Client: The target is an HxlR family transcriptional regulator from Bacillota. How does the starting antibody Fv sit on it?

Target: MSKLKEEYSYSLDIYMDLIGGKWKLRILYHLSNGTKRFGELKKLLGSITEKTLTQQLRELEQDKLIIRTVYNEVPPRVEYSMAEYCTDLLPIFKEICIWSIKYAKDNNIQINS

Starting design: VH: EVQLVQSGAEVKKPGESLKISCKGSGYSISKHYAAWVRQMPGKGLEWMGMIYLHRSITRYSPSFQGQVTISADKSITTAYLQWSSLKASDTAMYYCARYLWPFESESWYWGQGTLVTVSS VL: DIVMTQTPLSSPVTLGQPASISCRSSQSLLDDFGGMSLSWLQQRPGQPPRLLIYKASNRASGVPDRFSGSGAGTDFTLKISRVEAEDVGVYYCMQGLMYPYTFGGGTKVEIK

The two are predicted to dock like this:
Amino acid sequence: MSKLKEEYSYSLDIYMDLIGGKWKLRILYHLSNGTKRFGELKKLLGSITEKTLTQQLRELEQDKLIIRTVYNEVPPRVEYSMAEYCTDLLPIFKEICIWSIKYAKDNNIQINS
Amino acid sequence: EVQLVQSGAEVKKPGESLKISCKGSGYSISKHYAAWVRQMPGKGLEWMGMIYLHRSITRYSPSFQGQVTISADKSITTAYLQWSSLKASDTAMYYCARYLWPFESESWYWGQGTLVTVSS
Amino acid sequence: DIVMTQTPLSSPVTLGQPASISCRSSQSLLDDFGGMSLSWLQQRPGQPPRLLIYKASNRASGVPDRFSGSGAGTDFTLKISRVEAEDVGVYYCMQGLMYPYTFGGGTKVEIK
């Protein structure tokens, strides 16, 4: 179910309702690299549970940030892709990651895979 | 097929202005970065900065901040590199490069280069 | 800035013999998504640079399989299994993790 309201007092709250949390930006990033199936996304995201990934994908689809495509096969093949208008988020995402790496270096925070 | 065509070689005197171009074709502009790279005679490569063509967002290397201007005209898919006052030390080959999302994919493409010679 | 250090500076090689080029970065090139933000470029004499390898080990389209990349973290290697005359040129590593993007100093491969 979409968390979006019809009006907001602060624009940052739109961002938080739309893509806030640990997983949605990571899902969008992986989908920017091409279409993915559920199992591929789960593998790429590591510790996410199937229940959590299902809910995250449902919310992203409801908010029209991703496209869920069902191919007419037996059994059906389901793929996910990033909505085209979301590509503007990727440069913003890059800048956040760069800032975070600088912050970590300046504060002796170890970043590991 | 992606192609990058740069403007022709330039011979200039110190103090003159210059704007060189890099026109792209064969791709969508919605995900493109254009970067400028300098190669001084007999030397290696130096990243000068980039522009995200869709939003005209620029980022400069600290070494080149304030020394050049990077701009674009997205209606003709063209990036520019510009000096207000050239110095002899600006003599170099200048390459444009373009890449797509996601970063560090096989999408890096290079123009043919523009030789800029600045001498009295 | 991330410093990229290449060795050797020059690599004269007999035709048909292997060549190996090393690149070391001043910090890990691991990105947020488990990939290495390291590319290898080839610059033939009088030509612009050309992408050979991206994400440390993936060959770009049209690159012969005699080129291979390996490494992780801060240490990376480009190998040419059998050097051909067309492989003469200067090879650069490049990091794309943080701005400014930076290059190694280059390694000249030549036939002796």

Consultant: Every structure and binding outcome here is a computer prediction, with nothing measured. Numbering is sequential along each chain, and binder residues carry VH or VL.

VH faces an acidic stretch: VH S30 hydrogen-bonds to target E84, VH H54 to target D88, and VH R55 and R59 form salt bridges with target D88 and E95. VH Y52 and W101 rest on target P91 and L90. VL L97, M98 and Y99 cover the target helix around I98 and I101, while VL F33 meets target Y29 and H30.

Client: The first candidate combines VH H54K in CDR-H2 with VH F103M in CDR-H3. How does it fare?

Consultant: It is predicted to bind better and becomes the template, the design that further substitutions build on. The histidine's hydrogen bond to target D88 gives way to a salt bridge and packing, plausibly because lysine is more reliably positive. VH 103 has no steady contact either way, though the two effects cannot be separated.

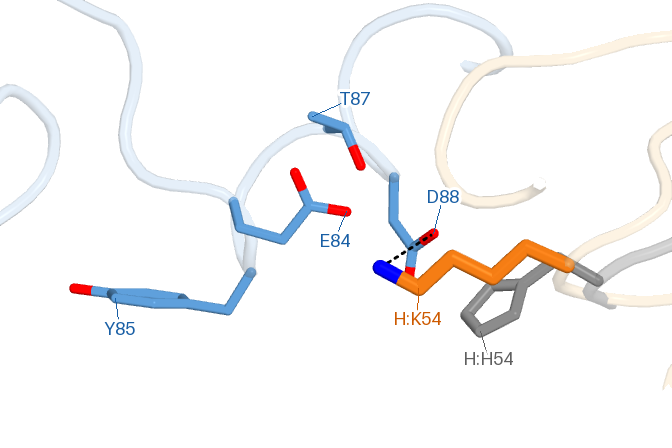
VH H54K is shown near target E84, Y85, T87 and D88, with the old side chain gray, the new one orange and target residues blue. In every panel, a dashed line is a polar contact in that particular model; the text counts only contacts that most of the models share.

Client: What about VH S30M, Y52R and R55H with VL F33L?

Consultant: Predicted binding is far weaker, and the complex has no reliable arrangement. The original residues supply a hydrogen bond to target E84, a salt bridge to target D88, and aromatic packing on target P91 and Y29. Disturbing any of these could be responsible.

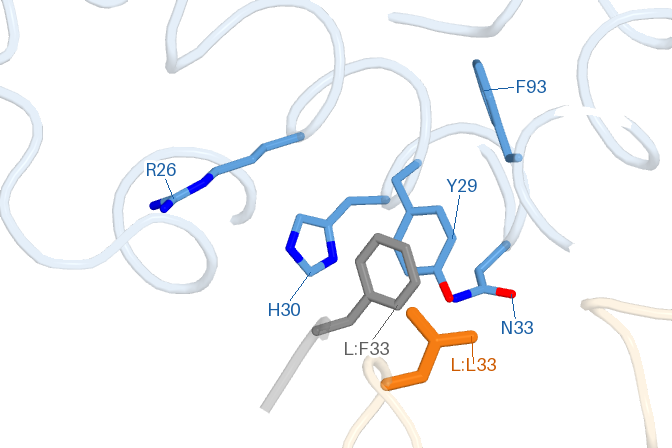
VL F33L is shown with target R26, Y29, H30, N33 and F93.

Client: And VL L97F alone, in CDR-L3?

Consultant: It is predicted to bind far worse. The leucine lies against target I101 while its backbone hydrogen-bonds to target K94. With phenylalanine, the binder's placement becomes uncertain, suggesting that a rigid ring fits poorly here despite being hydrophobic.

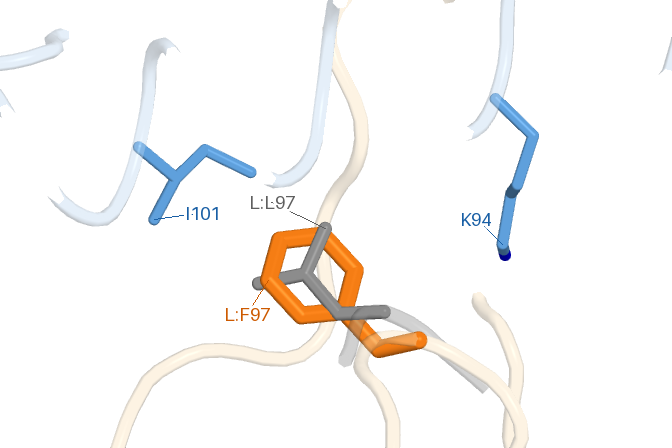
VL L97F appears beside target K94 and I101.

Client: How does VH K31Y with VL Y101Q compare?

Consultant: Predicted binding is about the same, so the template stays. In CDR-H1, tyrosine preserves the lysine's hydrogen bond to the target S32 backbone and its packing on target T87 and L90, so the charge seems dispensable. VL 101 only grazes target K94 with either side chain.

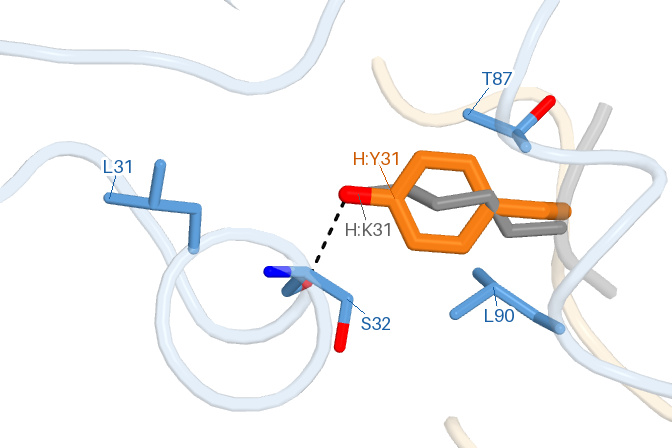
VH K31Y is drawn with target L31, S32, T87 and L90.

Client: What does VL G35D do in CDR-L1?

Consultant: Predicted binding is stronger, and this becomes the template. Neither residue holds a steady target contact, so the effect looks indirect. Elsewhere, VH K54 gains a salt bridge and a hydrogen bond with target E84, and VH I57 reaches target P91, although VH P102 leaves target Y29. Replacing a flexible glycine may shift how the Fv sits.

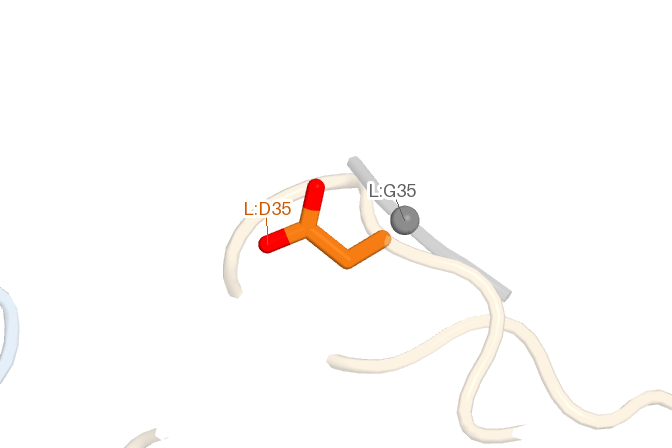
VL G35D is shown with the old binder laid onto the new pose and no target residue close enough to draw.

Client: Suppose VH M103F comes with VL D32G?

Consultant: The pair is predicted to bind about equally well and is not kept. Glycine gives up the aspartate's hydrogen bond and packing with target Y29, and just brushes target C97. VH 103 stays at the fringe of target N33. New contacts, including a hydrogen bond from VH Y52 to target D88, may balance the losses.

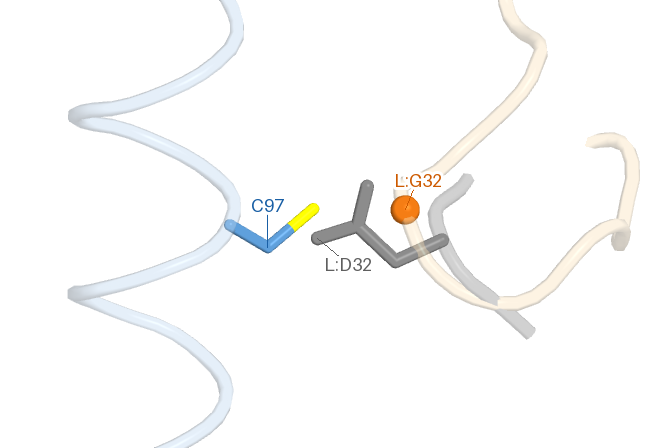
VL D32G appears near target C97, with the old binder laid onto the new pose.

Client: What happens with the neighbouring substitution, VL D31N?

Consultant: This candidate is predicted to bind worse. Removing the charge trades a glancing contact with target S113 for one with target Y29. Next door, VL D32 loses its hydrogen bond and packing with that tyrosine, which may account for the cost.

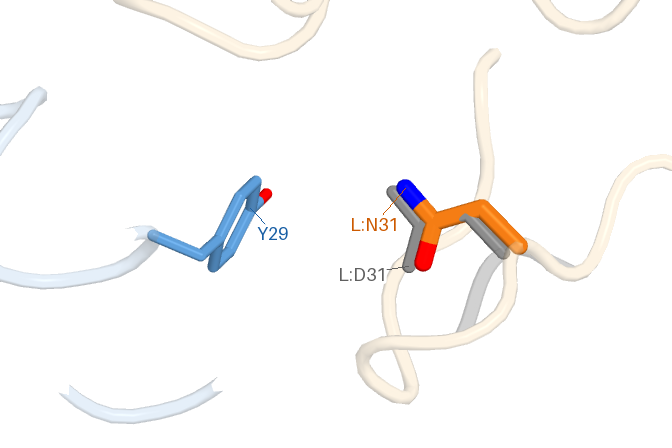
VL D31N appears near target Y29, with the old binder laid onto the new pose.

Client: And VH K54Y?

Consultant: Predicted binding is much weaker. The template's lysine bridges target E84 and D88 and hydrogen-bonds to target T87 and the E84 backbone. Tyrosine yields no dependable docking, probably because a bulky neutral ring cannot replace a flexible positive group between two acids.

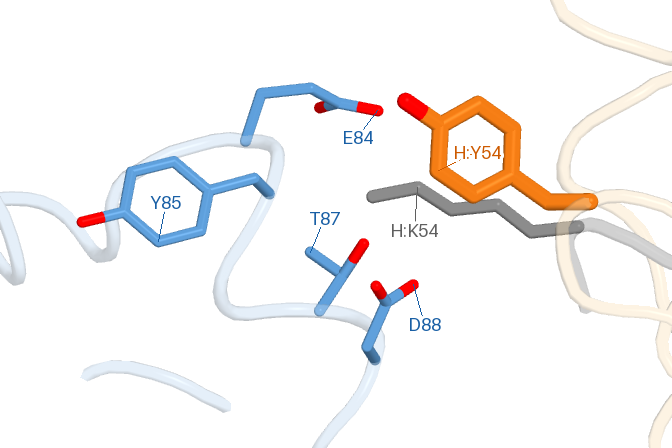
VH K54Y is laid onto the earlier design's pose beside target E84, Y85, T87 and D88.

Client: What about VH M103F by itself?

Consultant: It is predicted to bind far worse. Phenylalanine presses against target N33, which methionine hardly reaches, while VH P102 loses that contact and VH I57 leaves target P91. Other contacts form, so the size of the drop is not well explained. Since the same substitution is neutral alongside VL D32G, that glycine appears to offset it.

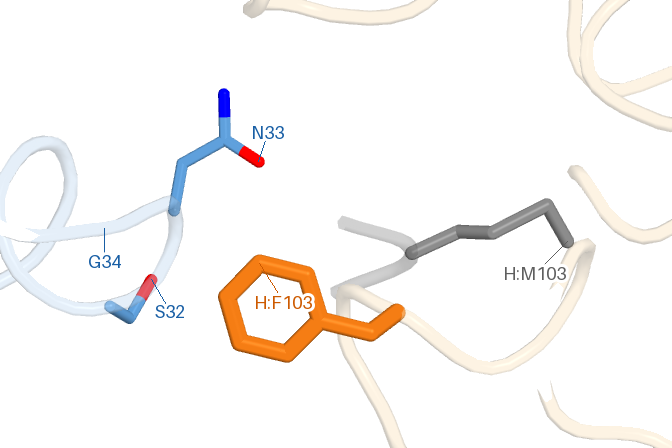
VH M103F is drawn with target S32, N33 and G34.

Client: How do VH R59K and P102Y do together?

Consultant: Much weaker binding is predicted. Lysine retains the salt bridge to target E95. In CDR-H3, tyrosine exchanges the proline's packing on target S32, N33 and L90 for target Y29, and VL D32 loses its hold on that residue. The proline substitution looks the likelier cause, but it is not isolated.

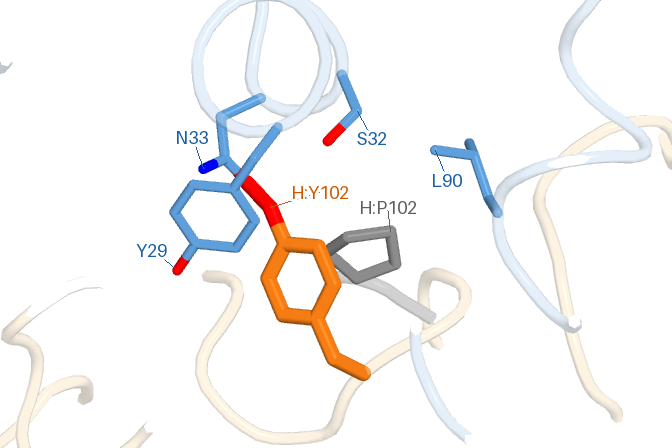
VH P102Y is shown with target Y29, S32, N33 and L90.

Client: What if VH K31Y is paired with VL M98T?

Consultant: That is predicted to bind far worse, with no trustworthy placement. VL M98 spans target I98, I101 and K102, a surface that short, polar threonine probably cannot cover. VH K31Y is tolerated in its earlier pairing, which points toward the methionine loss, although the template differs.

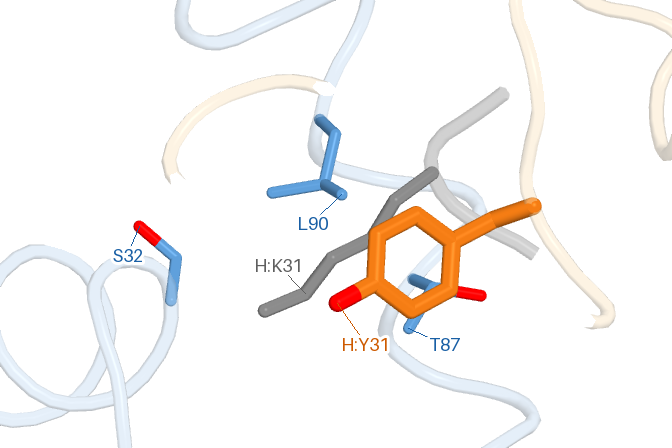
VH K31Y is laid onto the earlier design's pose near target S32, T87 and L90.

Client: And VH K54H with VH R59L?

Consultant: Predicted binding is far weaker, and no clear docking emerges. These CDR-H2 positions supply salt bridges to target E84, D88 and E95. Mostly neutral histidine and nonpolar leucine would presumably forfeit them, though each one's share is unknown.

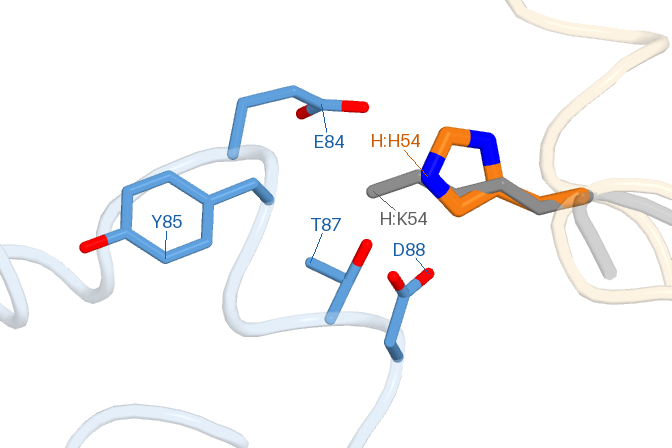
VH K54H is laid onto the earlier design's pose near target E84, Y85, T87 and D88.

Client: What comes of VH S30L and Y52V with VL D31E and Y99F?

Consultant: The combination is predicted to bind much worse, and its position on the target is unresolved. In the template, VH S30 and Y52 hydrogen-bond to target E84 and the T87 backbone, and VL Y99 lies over target K94, E95 and I98. All three lose their hydroxyls, and valine offers target P91 less surface. VL D31 is peripheral, but no single cause can be assigned.

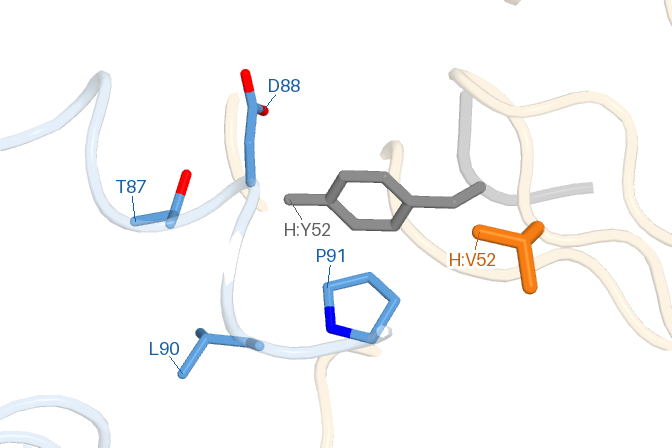
VH Y52V appears with target T87, D88, L90 and P91.

Client: How about VH M103F with VL D31N, D32G and S37D?

Consultant: This is predicted to bind better, and all four enter the template. VL N31 now hydrogen-bonds to target Y29, taking over from VL D32, and VL D37 comes just within reach of the oppositely charged target K94. VH F103 only skims target N33.

VH M103F and VL D31N are each unfavorable alone, so context matters. Glycine may let CDR-L1 position the asparagine, but the gain belongs to the group.

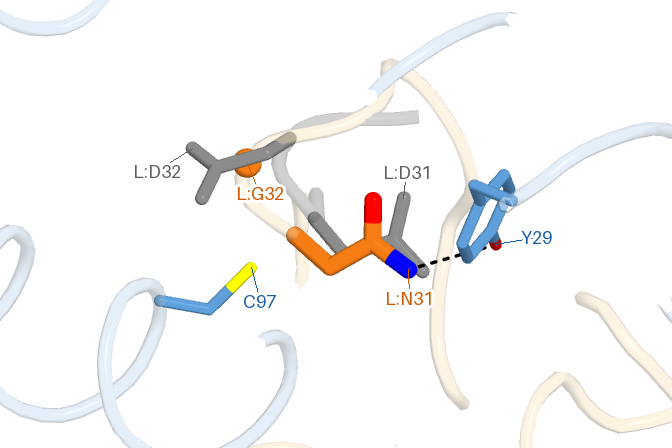
VL D32G and D31N appear with target Y29 and C97, with the old binder laid onto the new pose.

Client: What do VH K31N and R55L change?

Consultant: Predicted binding is essentially unchanged, and the template stands. Asparagine loses the hydrogen bond to the target S32 backbone, and leucine touches target D88 without the arginine's salt bridge. VH K54 still pairs with that aspartate, which may make a second charge unnecessary.

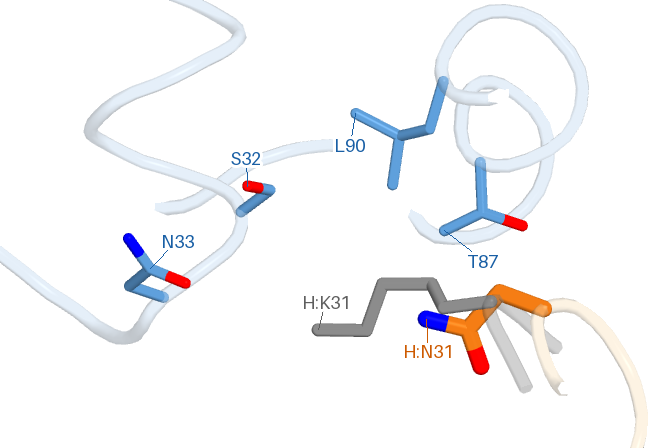
VH K31N is drawn with target S32, N33, T87 and L90.

Client: And VH S30Y and K31T with VL F33Y and Y99E?

Consultant: This candidate is predicted to bind far worse. The VH substitutions lose hydrogen bonds to target E84 and S32. VL Y33 keeps the ring's packing and adds a hydrogen bond to the target F93 backbone. VL E99 abandons target I98 for a salt bridge with target K94, which loses its bond to the VL L97 backbone. The new polar contacts apparently cannot repay the losses.

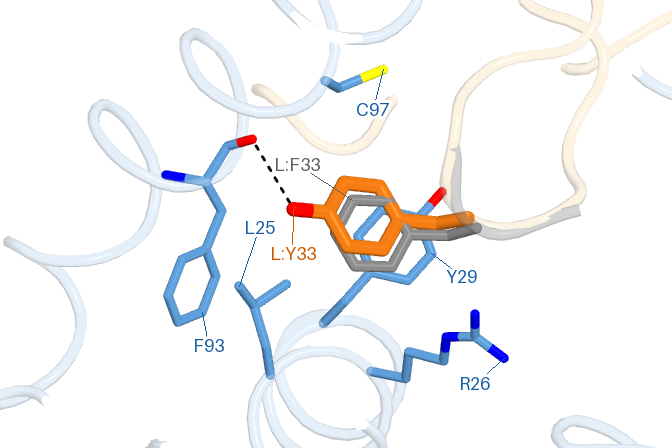
VL F33Y is shown among target L25, R26, Y29, F93 and C97.

Client: What about VL Y99L alone?

Consultant: Predicted binding is much weaker. Leucine still meets target I98, and VH P102 loses contact with target L90, which hardly explains so large a drop. The tyrosine's broad ring or hydroxyl may help hold the interface in shape.

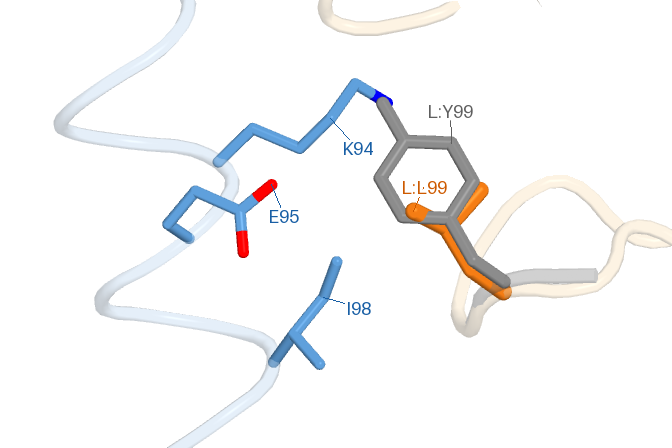
VL Y99L appears beside target K94, E95 and I98.

Client: Which design comes out best overall?

Consultant: It is the one carrying VH H54K and VL D31N, D32G, G35D and S37D, with VH 103 back at phenylalanine. It is predicted to bind far better than the start, with moderate confidence in the modelled interface.

Final design: VH: EVQLVQSGAEVKKPGESLKISCKGSGYSISKHYAAWVRQMPGKGLEWMGMIYLKRSITRYSPSFQGQVTISADKSITTAYLQWSSLKASDTAMYYCARYLWPFESESWYWGQGTLVTVSS VL: DIVMTQTPLSSPVTLGQPASISCRSSQSLLNGFGDMDLSWLQQRPGQPPRLLIYKASNRASGVPDRFSGSGAGTDFTLKISRVEAEDVGVYYCMQGLMYPYTFGGGTKVEIK

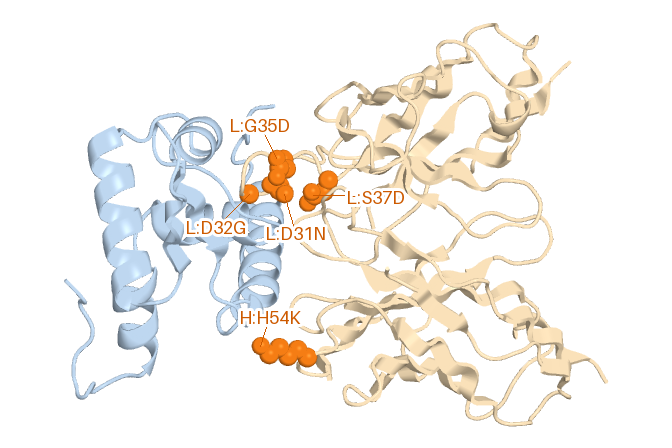
The whole final complex shows the target in pale blue, the binder in pale orange and side chains that differ from the start as orange spheres.

Client: So what does this target want from a binder?

Consultant: The predictions favor positive charge facing target E84, D88 and E95, most clearly lysine at VH 54. VH R59 adds a salt bridge and VH S30 and Y52 add hydrogen bonds, while the charges at VH 31 and 55 seem optional.

On the target's hydrophobic helical surface, they favor closely fitted side chains: VL L97, M98 and Y99 over target I98 and I101, and VH W101, VH P102 and VL F33 around target Y29, L90 and F93. In CDR-L1, they favor VL N31, G32, D35 and D37 as a set, with VL N31 and D35 hydrogen-bonding to target Y29.

They argue against tyrosine at VH 54, phenylalanine at VL 97 and leucine at VL 99, and less directly against replacing VL M98 or VH P102. Choices at VH 103 and VL 31 are best judged together with the rest of CDR-L1.